# Shaping a nanobody against a bacterial nuclear transport factor 2 family protein

Target, a bacterial protein of the nuclear transport factor 2 family: MTQAEGTQPLDELIEAVHWYFDALYEGDAELFAKVMHPRVRLFSATDEPMVELDLPTYMDIVRNRPSPASRNDPRHDRVLSIEVATPTTAHVRVQDAVLPKMFTDDLTFLRVDGQWKIVSKVWHYVLAEPGAPKV

Starting nanobody: QVQLQESGGGLVQAGGSLRLSCAASGRIESIVNMGWFRQAPGKEREFVAAILWDGEGTNYADSVKGRFTISRDNAKNTVYLQMNSLKPEDTAVYYCAALLFPGRRSIEKYWGQGTQVTVSS

Here is the predicted structure of the unmutated complex.
Amino acid sequence: MTQAEGTQPLDELIEAVHWYFDALYEGDAELFAKVMHPRVRLFSATDEPMVELDLPTYMDIVRNRPSPASRNDPRHDRVLSIEVATPTTAHVRVQDAVLPKMFTDDLTFLRVDGQWKIVSKVWHYVLAEPGAPKV
Amino acid sequence: QVQLQESGGGLVQAGGSLRLSCAASGRIESIVNMGWFRQAPGKEREFVAAILWDGEGTNYADSVKGRFTISRDNAKNTVYLQMNSLKPEDTAVYYCAALLFPGRRSIEKYWGQGTQVTVSS
């Protein structure tokens, strides 16, 4: 039995979130496509008008911008909270960065075909303060 | 290279309580969550509880919800399992586990040596 070998829903969700962070940092659109559901919707009201993206549009944005890795940016990845509410639903709040933007992302996951997939990303960003130390 | 040291096991009567501790040492900076598993004689190791190391998040096996509480003290690099309303079926060796992301796409899981919990009627 594989659950007795140390696998549990929190570990699986953290792994999916770690792949999300790596995809963002490296600018890896194909890795994003593996962790996001094909019908994912992405929203933000930081700017007006409100941003709404589907997966193909988001992947194009990621492909066409300099990645944090290409700039040798420090990683700002942080999981703020995880809730595994049911066998198929979870919510994760994270922080991450594509400098100068510092993001707080609300990620809603479904478990589909044995894998956790992001079906909604809702974010707000603030701009990094001038002169902040690189860490 | 993380070392995990459990303590707090022992013999207790049904209905009683125990508190397990697990201290982490070594390269602890990469720990992302910690938790507890248990293995009873003749059974496979099973999940008990887990806690997110830096942030908010816990998860419990259904068999222990409402009776066990996982907590952490990051200043001491220690996770705790408060076990209340203990039953004979809670008898097992309890193992501390840590999940680490030390580098890109690198996932490591470390285990303690285990501590025996025996619940008598």

The site combined the target's N-terminal loop (Gly6, Gln8), a helical face including Asp11, Ile14, Glu15 and His18, and a strand running from Val79 to Ile82. The nanobody's framework covered the loop, CDR1 and CDR3 lay against the helix, and CDR2 paired with the strand. Residues are numbered sequentially along each chain, not by an antibody scheme.

All structures and effects reported here came from modelling and, though plausible, were not checked by experiment. Each variant was compared with the parent sequence, meaning the best design up to that point.

## The CDR loops around the helical face

V32L+F101L+K109N was predicted to destabilize the complex. In the parent, the binder's Val32 and Phe101 rested on the target's Ile14, while Lys109 bonded to the Gly6 backbone and formed a salt bridge with Asp11. Asparagine is short and uncharged, so it could not supply that ion pair, but the variant had no reliable pose from which to assign blame.

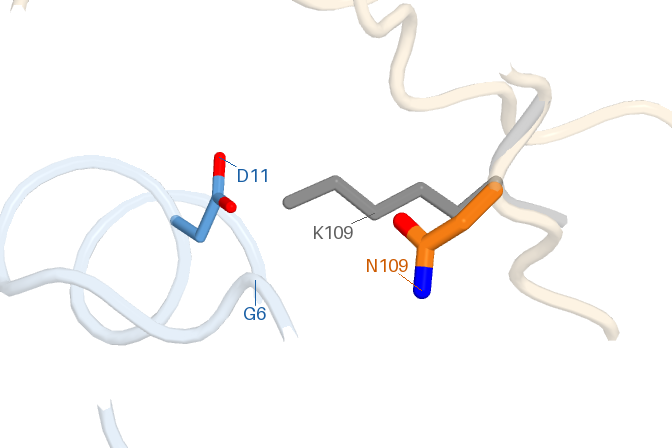
K109N laid onto the parent's pose near the target's Gly6 and Asp11, with the old side chain gray, the new one orange and target residues blue. Each close-up shows one of several predicted models, with close polar atoms joined by dashes; only those that persist from model to model count as bonds in the text.

D54G+G103D was computed to be unfavorable. It removed the binder carboxylate that paired with the target's Arg78 and added one at position 103, which had made no lasting contact. The binding mode became uncertain, and either replacement could have been responsible.

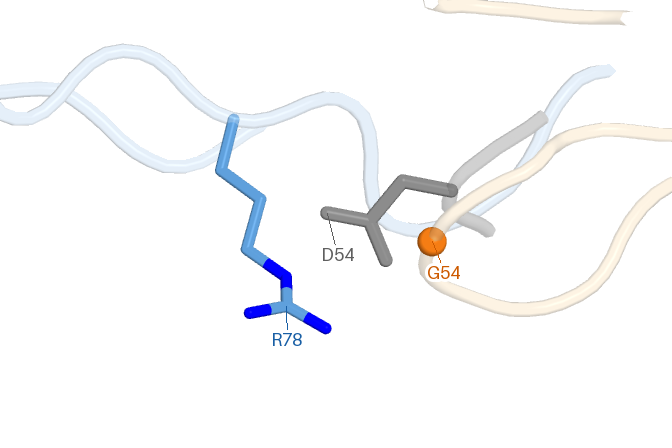
D54G beside the target's Arg78.

With A50Q alone, the nanobody was expected to be a weaker binder. Its Ala50 had only grazed the target's Gln8 and Leu10, and the variant could not be placed with confidence. There was probably too little room for a longer, polar side chain.

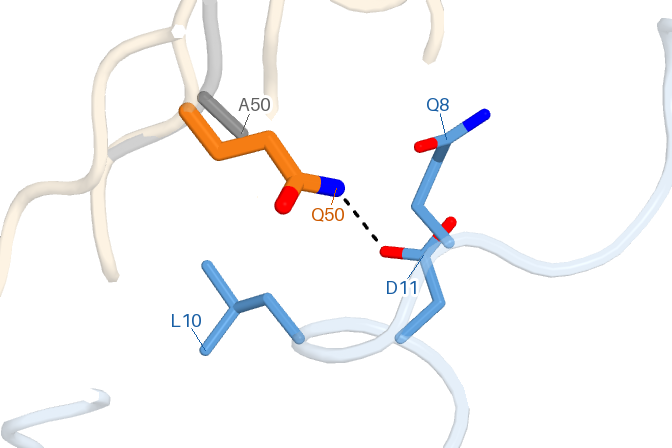
A50Q with the target's Gln8, Leu10 and Asp11.

F101Y+R105Q was predicted to stabilize the complex greatly, and became the parent sequence. The binder's Phe101 had lain against Ile14, Glu15 and His18, whereas Tyr101 met His18, Trp19 and Asp22, hydrogen-bonding to the last. Arg105 had only brushed the target, but Gln105 settled against Trp19 and Leu31. Together, an aromatic ring bearing a hydroxyl and a neutral amide seemed to suit this partly polar patch, even though the binder's Arg104 lost its salt bridge to Glu26.

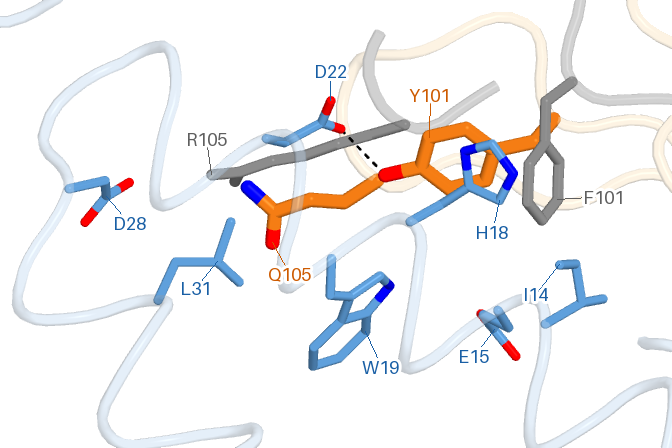
F101Y+R105Q with target residues including His18, Trp19, Asp22 and Leu31.

## CDR2, the strand edge and neighboring contacts

D54E was expected to give a stronger binder and was carried forward. The salt bridge to the target's Arg78 disappeared, leaving Glu54 in faint contact with Val79, while the binder's Gln105 gained a hydrogen bond to Asp22. The local contacts did not explain the gain, but the salt bridge was evidently dispensable.

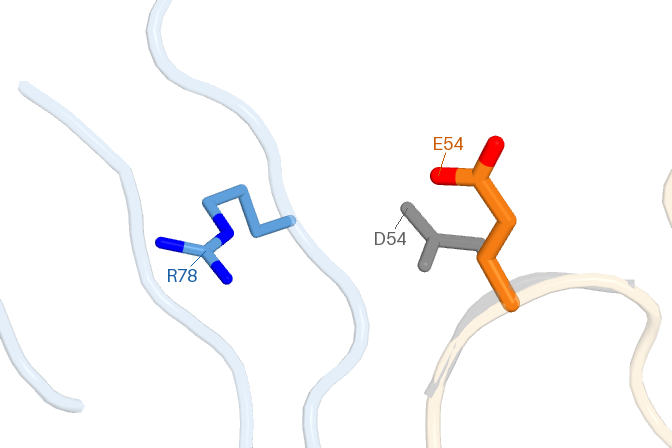
D54E beside the target's Arg78.

For E56R+L99Y+Y101W, the computed effect was strongly unfavorable. The parent's Glu56 paired with the target strand, Leu99 lay against Asp11, and Tyr101 bonded to Asp22. No dependable pose emerged. Reversing a charge, enlarging two contact residues and removing the Tyr101 hydroxyl could each have contributed.

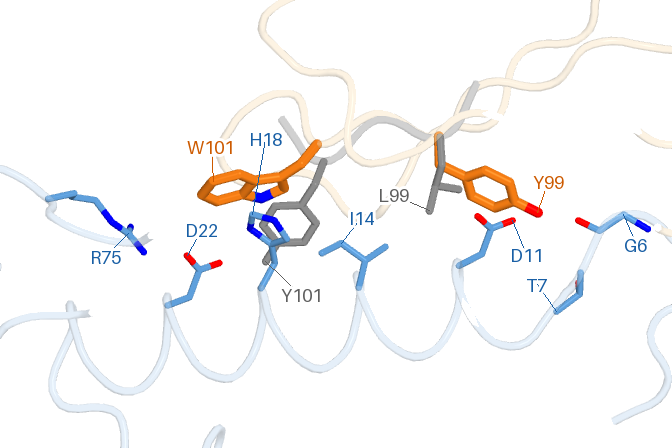
Y101W and L99Y laid onto the parent's pose, with target residues including Asp11, Ile14, His18 and Asp22.

I51F+E54V+T58N was predicted to destabilize the complex severely. The binder's positions 51 and 58 lost their light touch on Leu10, while Val54 made a backbone hydrogen bond with Val79. The nanobody shifted, giving up framework contacts with Gly6 and Gln8 and the bond from its Asn33 to Asp11. Extra strand pairing apparently did not repay those losses.

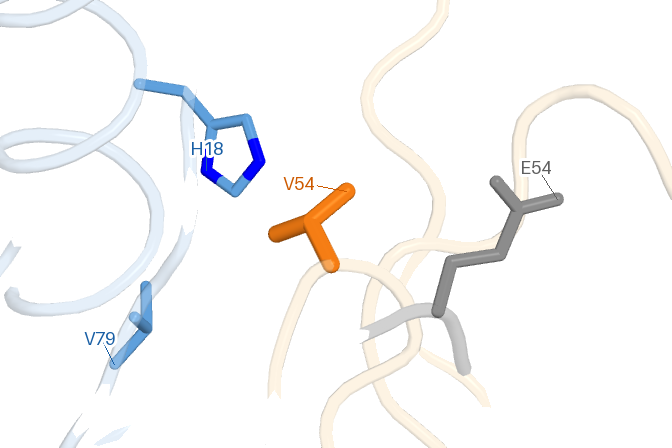
E54V near the target's His18 and Val79, with the parent laid onto the variant's pose.

A much weaker binder was expected from N59F+I107H. The binder's Asn59 had hydrogen-bonded to Gln8, which phenylalanine's side chain cannot do, and the ring lay on Leu10 and Ile82 instead. His107 kept isoleucine's contact with Glu15. The pose moved and the framework's Phe47 left Gln8, suggesting that Asn59 had helped position the nanobody.

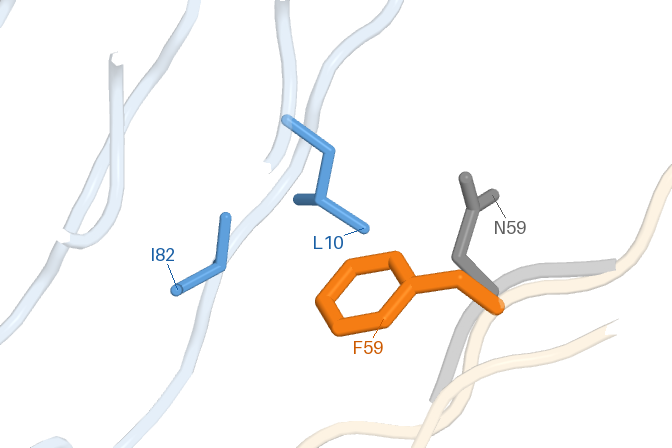
N59F near the target's Leu10 and Ile82, with the parent laid onto the variant's pose.

L52I+G57P was computed to be unfavorable. The binder's Leu52 had spanned the hydrophobic Leu10, Ile14 and Ile82, but Ile52 traded Leu10 for Val79, and Pro57 pressed on Val79 and Leu80. Despite new hydrogen bonds, the shifted nanobody lost framework contacts with Gly6 and Gln8. Branching near the backbone or proline's rigidity may have reshaped CDR2.

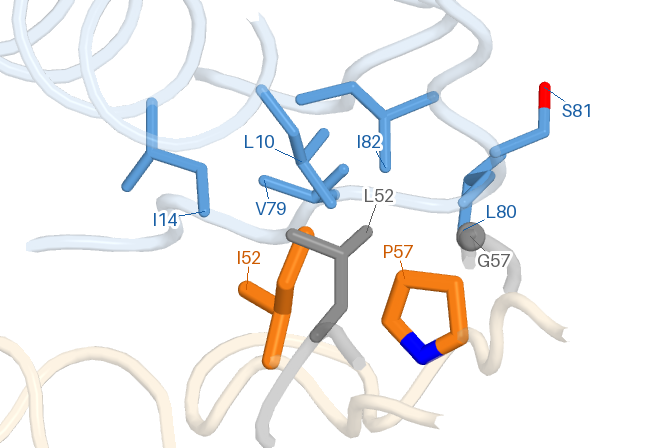
L52I+G57P with target residues including Leu10, Ile14, Val79, Leu80 and Ile82.

V32P+E54I+N59I was expected to be a far weaker binder. The parent's Val32 had touched Ile14 and His18, Glu54 had skimmed Val79, and Asn59 had bonded to Gln8. Proline might have distorted CDR1, and isoleucine at 59 offered no side-chain hydrogen bond, but the pose was too uncertain to separate these effects.

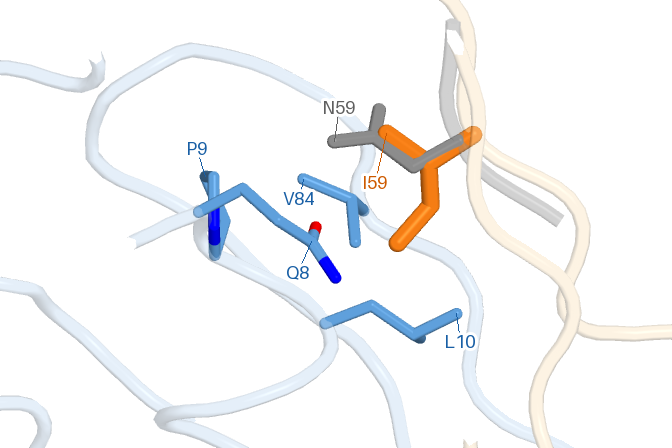
N59I laid onto the parent's pose near the target's Gln8, Pro9, Leu10 and Val84.

## CDR3 and the residues across from it

E56Q+Y101G was predicted to destabilize the complex. The binder's Gln56 preserved the backbone hydrogen bonds to Leu80 and Ile82. Gly101, however, lost all of tyrosine's contacts, and the nearby Gln105 let go of Trp19 and its bond to Asp22. Although Arg104 found a salt bridge to Asp22, the missing ring was the likelier cause.

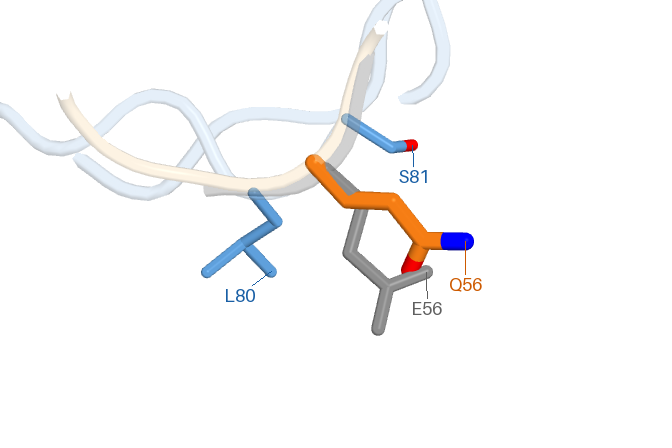
E56Q beside the target's Leu80 and Ser81.

G55F+L99V+Y101E came out as highly unfavorable in the calculation, with no trustworthy pose. It added bulk where the binder's Gly55 skirted the strand and shortened the residue resting on Asp11. It also put a carboxylate where tyrosine had bonded to the target's Asp22, inviting charge repulsion.

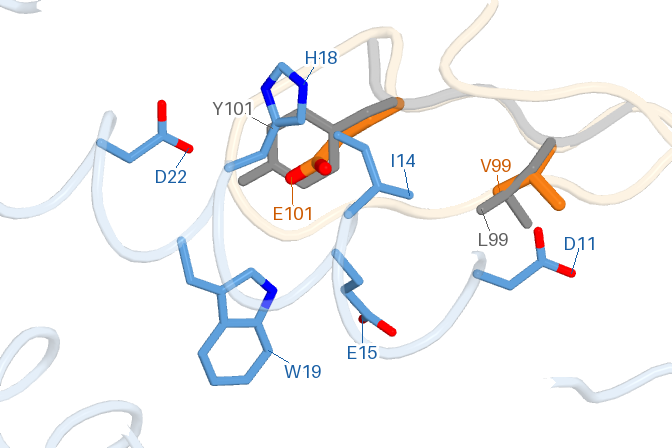
Y101E and L99V laid onto the parent's pose, with target residues including Asp11, His18, Trp19 and Asp22.

E108S was predicted to leave stability essentially unchanged, and the parent sequence was kept. Neither side chain at this binder position contacted the target consistently, which probably explained the indifference.

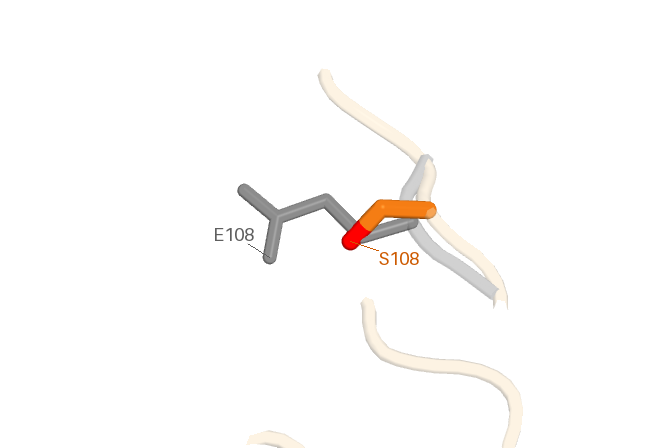
E108S, with no target residue near enough to be drawn.

## CDR1 and the contacts flanking Ile14

N33Y+E56N+I107H was expected to bind much more weakly. The binder's Tyr33 still bonded to Asp11 but lost asparagine's bond to the Leu10 backbone. Asn56 kept the strand pairing without touching Ser81, and His107 stayed on Glu15. Meanwhile, the binder's Leu52 left Leu10 and Ile14, and Asn59 lost its bond to Gln8, so the large ring may have crowded its neighbors.

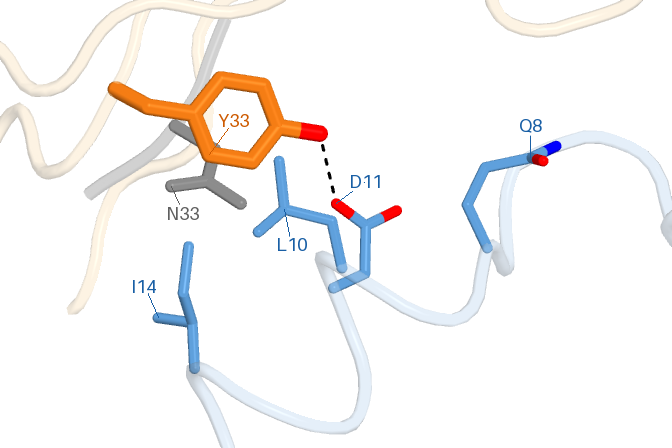
N33Y among the target's Gln8, Leu10, Asp11 and Ile14.

A large destabilization was predicted for E54Y+E56H. The binder's Tyr54 still only skimmed Val79, and His56 retained the strand contacts, though Gln105 lost its bond to Asp22. Such small differences did not account for the drop. Removing two negative charges near the target's Arg78 was one possible cause.

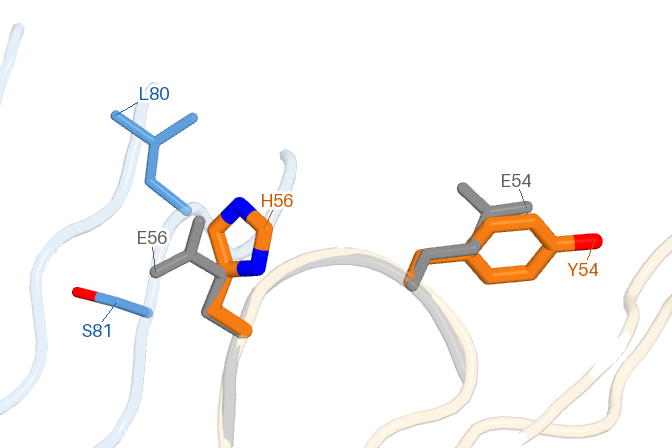
E56H and E54Y beside the target's Leu80 and Ser81.

I28T+N33I+P102L was computed to be favorable and became the parent sequence. The binder's positions 28 and 102 made no persistent contact before or after. Ile33 gave up asparagine's hydrogen bonds to Leu10 and Asp11 but kept its packing against Leu10 and Ile14. A compact hydrophobic residue plausibly suited that nonpolar surface, although the other replacements might have helped through loop shape.

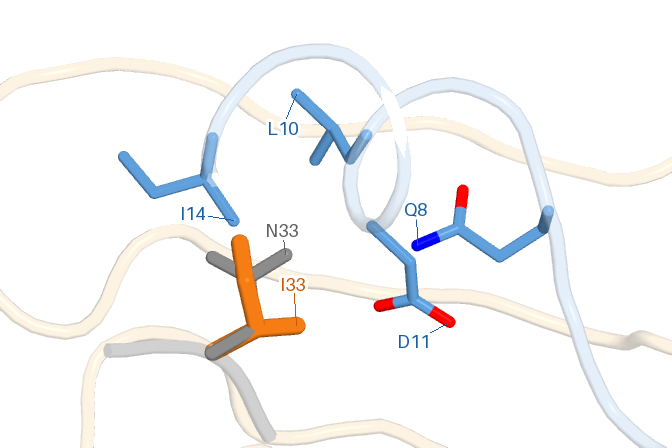
N33I among the target's Gln8, Leu10, Asp11 and Ile14.

I107F+K109R was expected to bind about as well as the parent sequence, which was retained. The binder's Phe107 reached His18 as well as Glu15, and Arg109 preserved lysine's bonds to Gly6 and Asp11. Its Val32 lost contact with His18, however, and Tyr101 packed less against Asp22, so gains and losses may have cancelled.

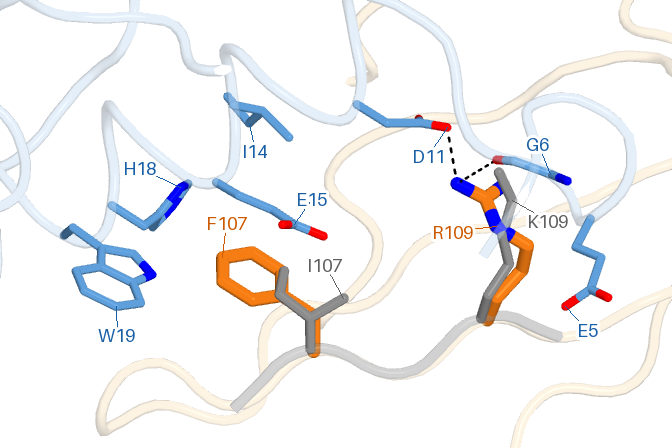
K109R and I107F with target residues including Gly6, Asp11, Glu15 and His18.

## The assembled interface

The best design carried I28T+N33I+D54E+F101Y+P102L+R105Q. It had a confidently modelled interface and was expected to be a much stronger binder than the starting nanobody.

Its sequence was: QVQLQESGGGLVQAGGSLRLSCAASGRTESIVIMGWFRQAPGKEREFVAAILWEGEGTNYADSVKGRFTISRDNAKNTVYLQMNSLKPEDTAVYYCAALLYLGRQSIEKYWGQGTQVTVSS

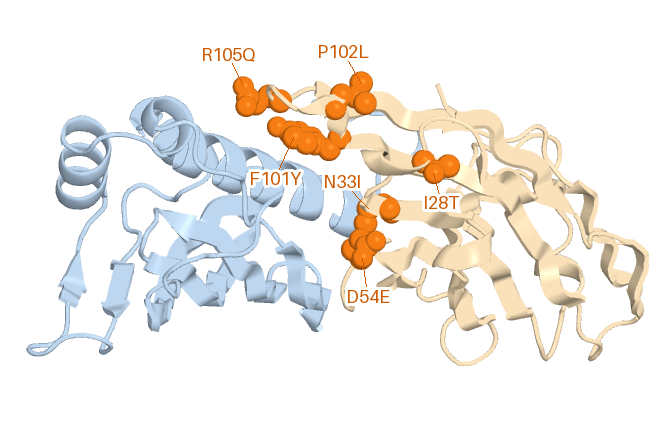
The final complex, with the target pale blue, the binder pale orange and side chains that differ from the start as orange spheres.

The predictions favored aliphatic side chains at binder positions 32, 33 and 52, covering the target's Leu10, Ile14 and Ile82. They favored tyrosine at 101 together with glutamine at 105, combining packing around His18, Trp19 and Leu31 with hydrogen bonds to Asp22. Near the target's N-terminus, the preferred arrangement had Phe37, Phe47 and Trp111 on the loop, Asn59 bonded to Gln8, and Leu99 and a positive residue at 109 against Asp11. Position 56 paired with the strand through its backbone, yet no variant that replaced glutamate there or at 54 came out ahead.

The predictions argued against enlarging Ala50 to glutamine. More tentatively, since these changes came in combinations, they disfavored bulky rings at 33 or in CDR2, hydrophobic residues at 59, and giving up Tyr101. New contacts did not appear to pay when they pulled the framework away from Gly6 and Gln8.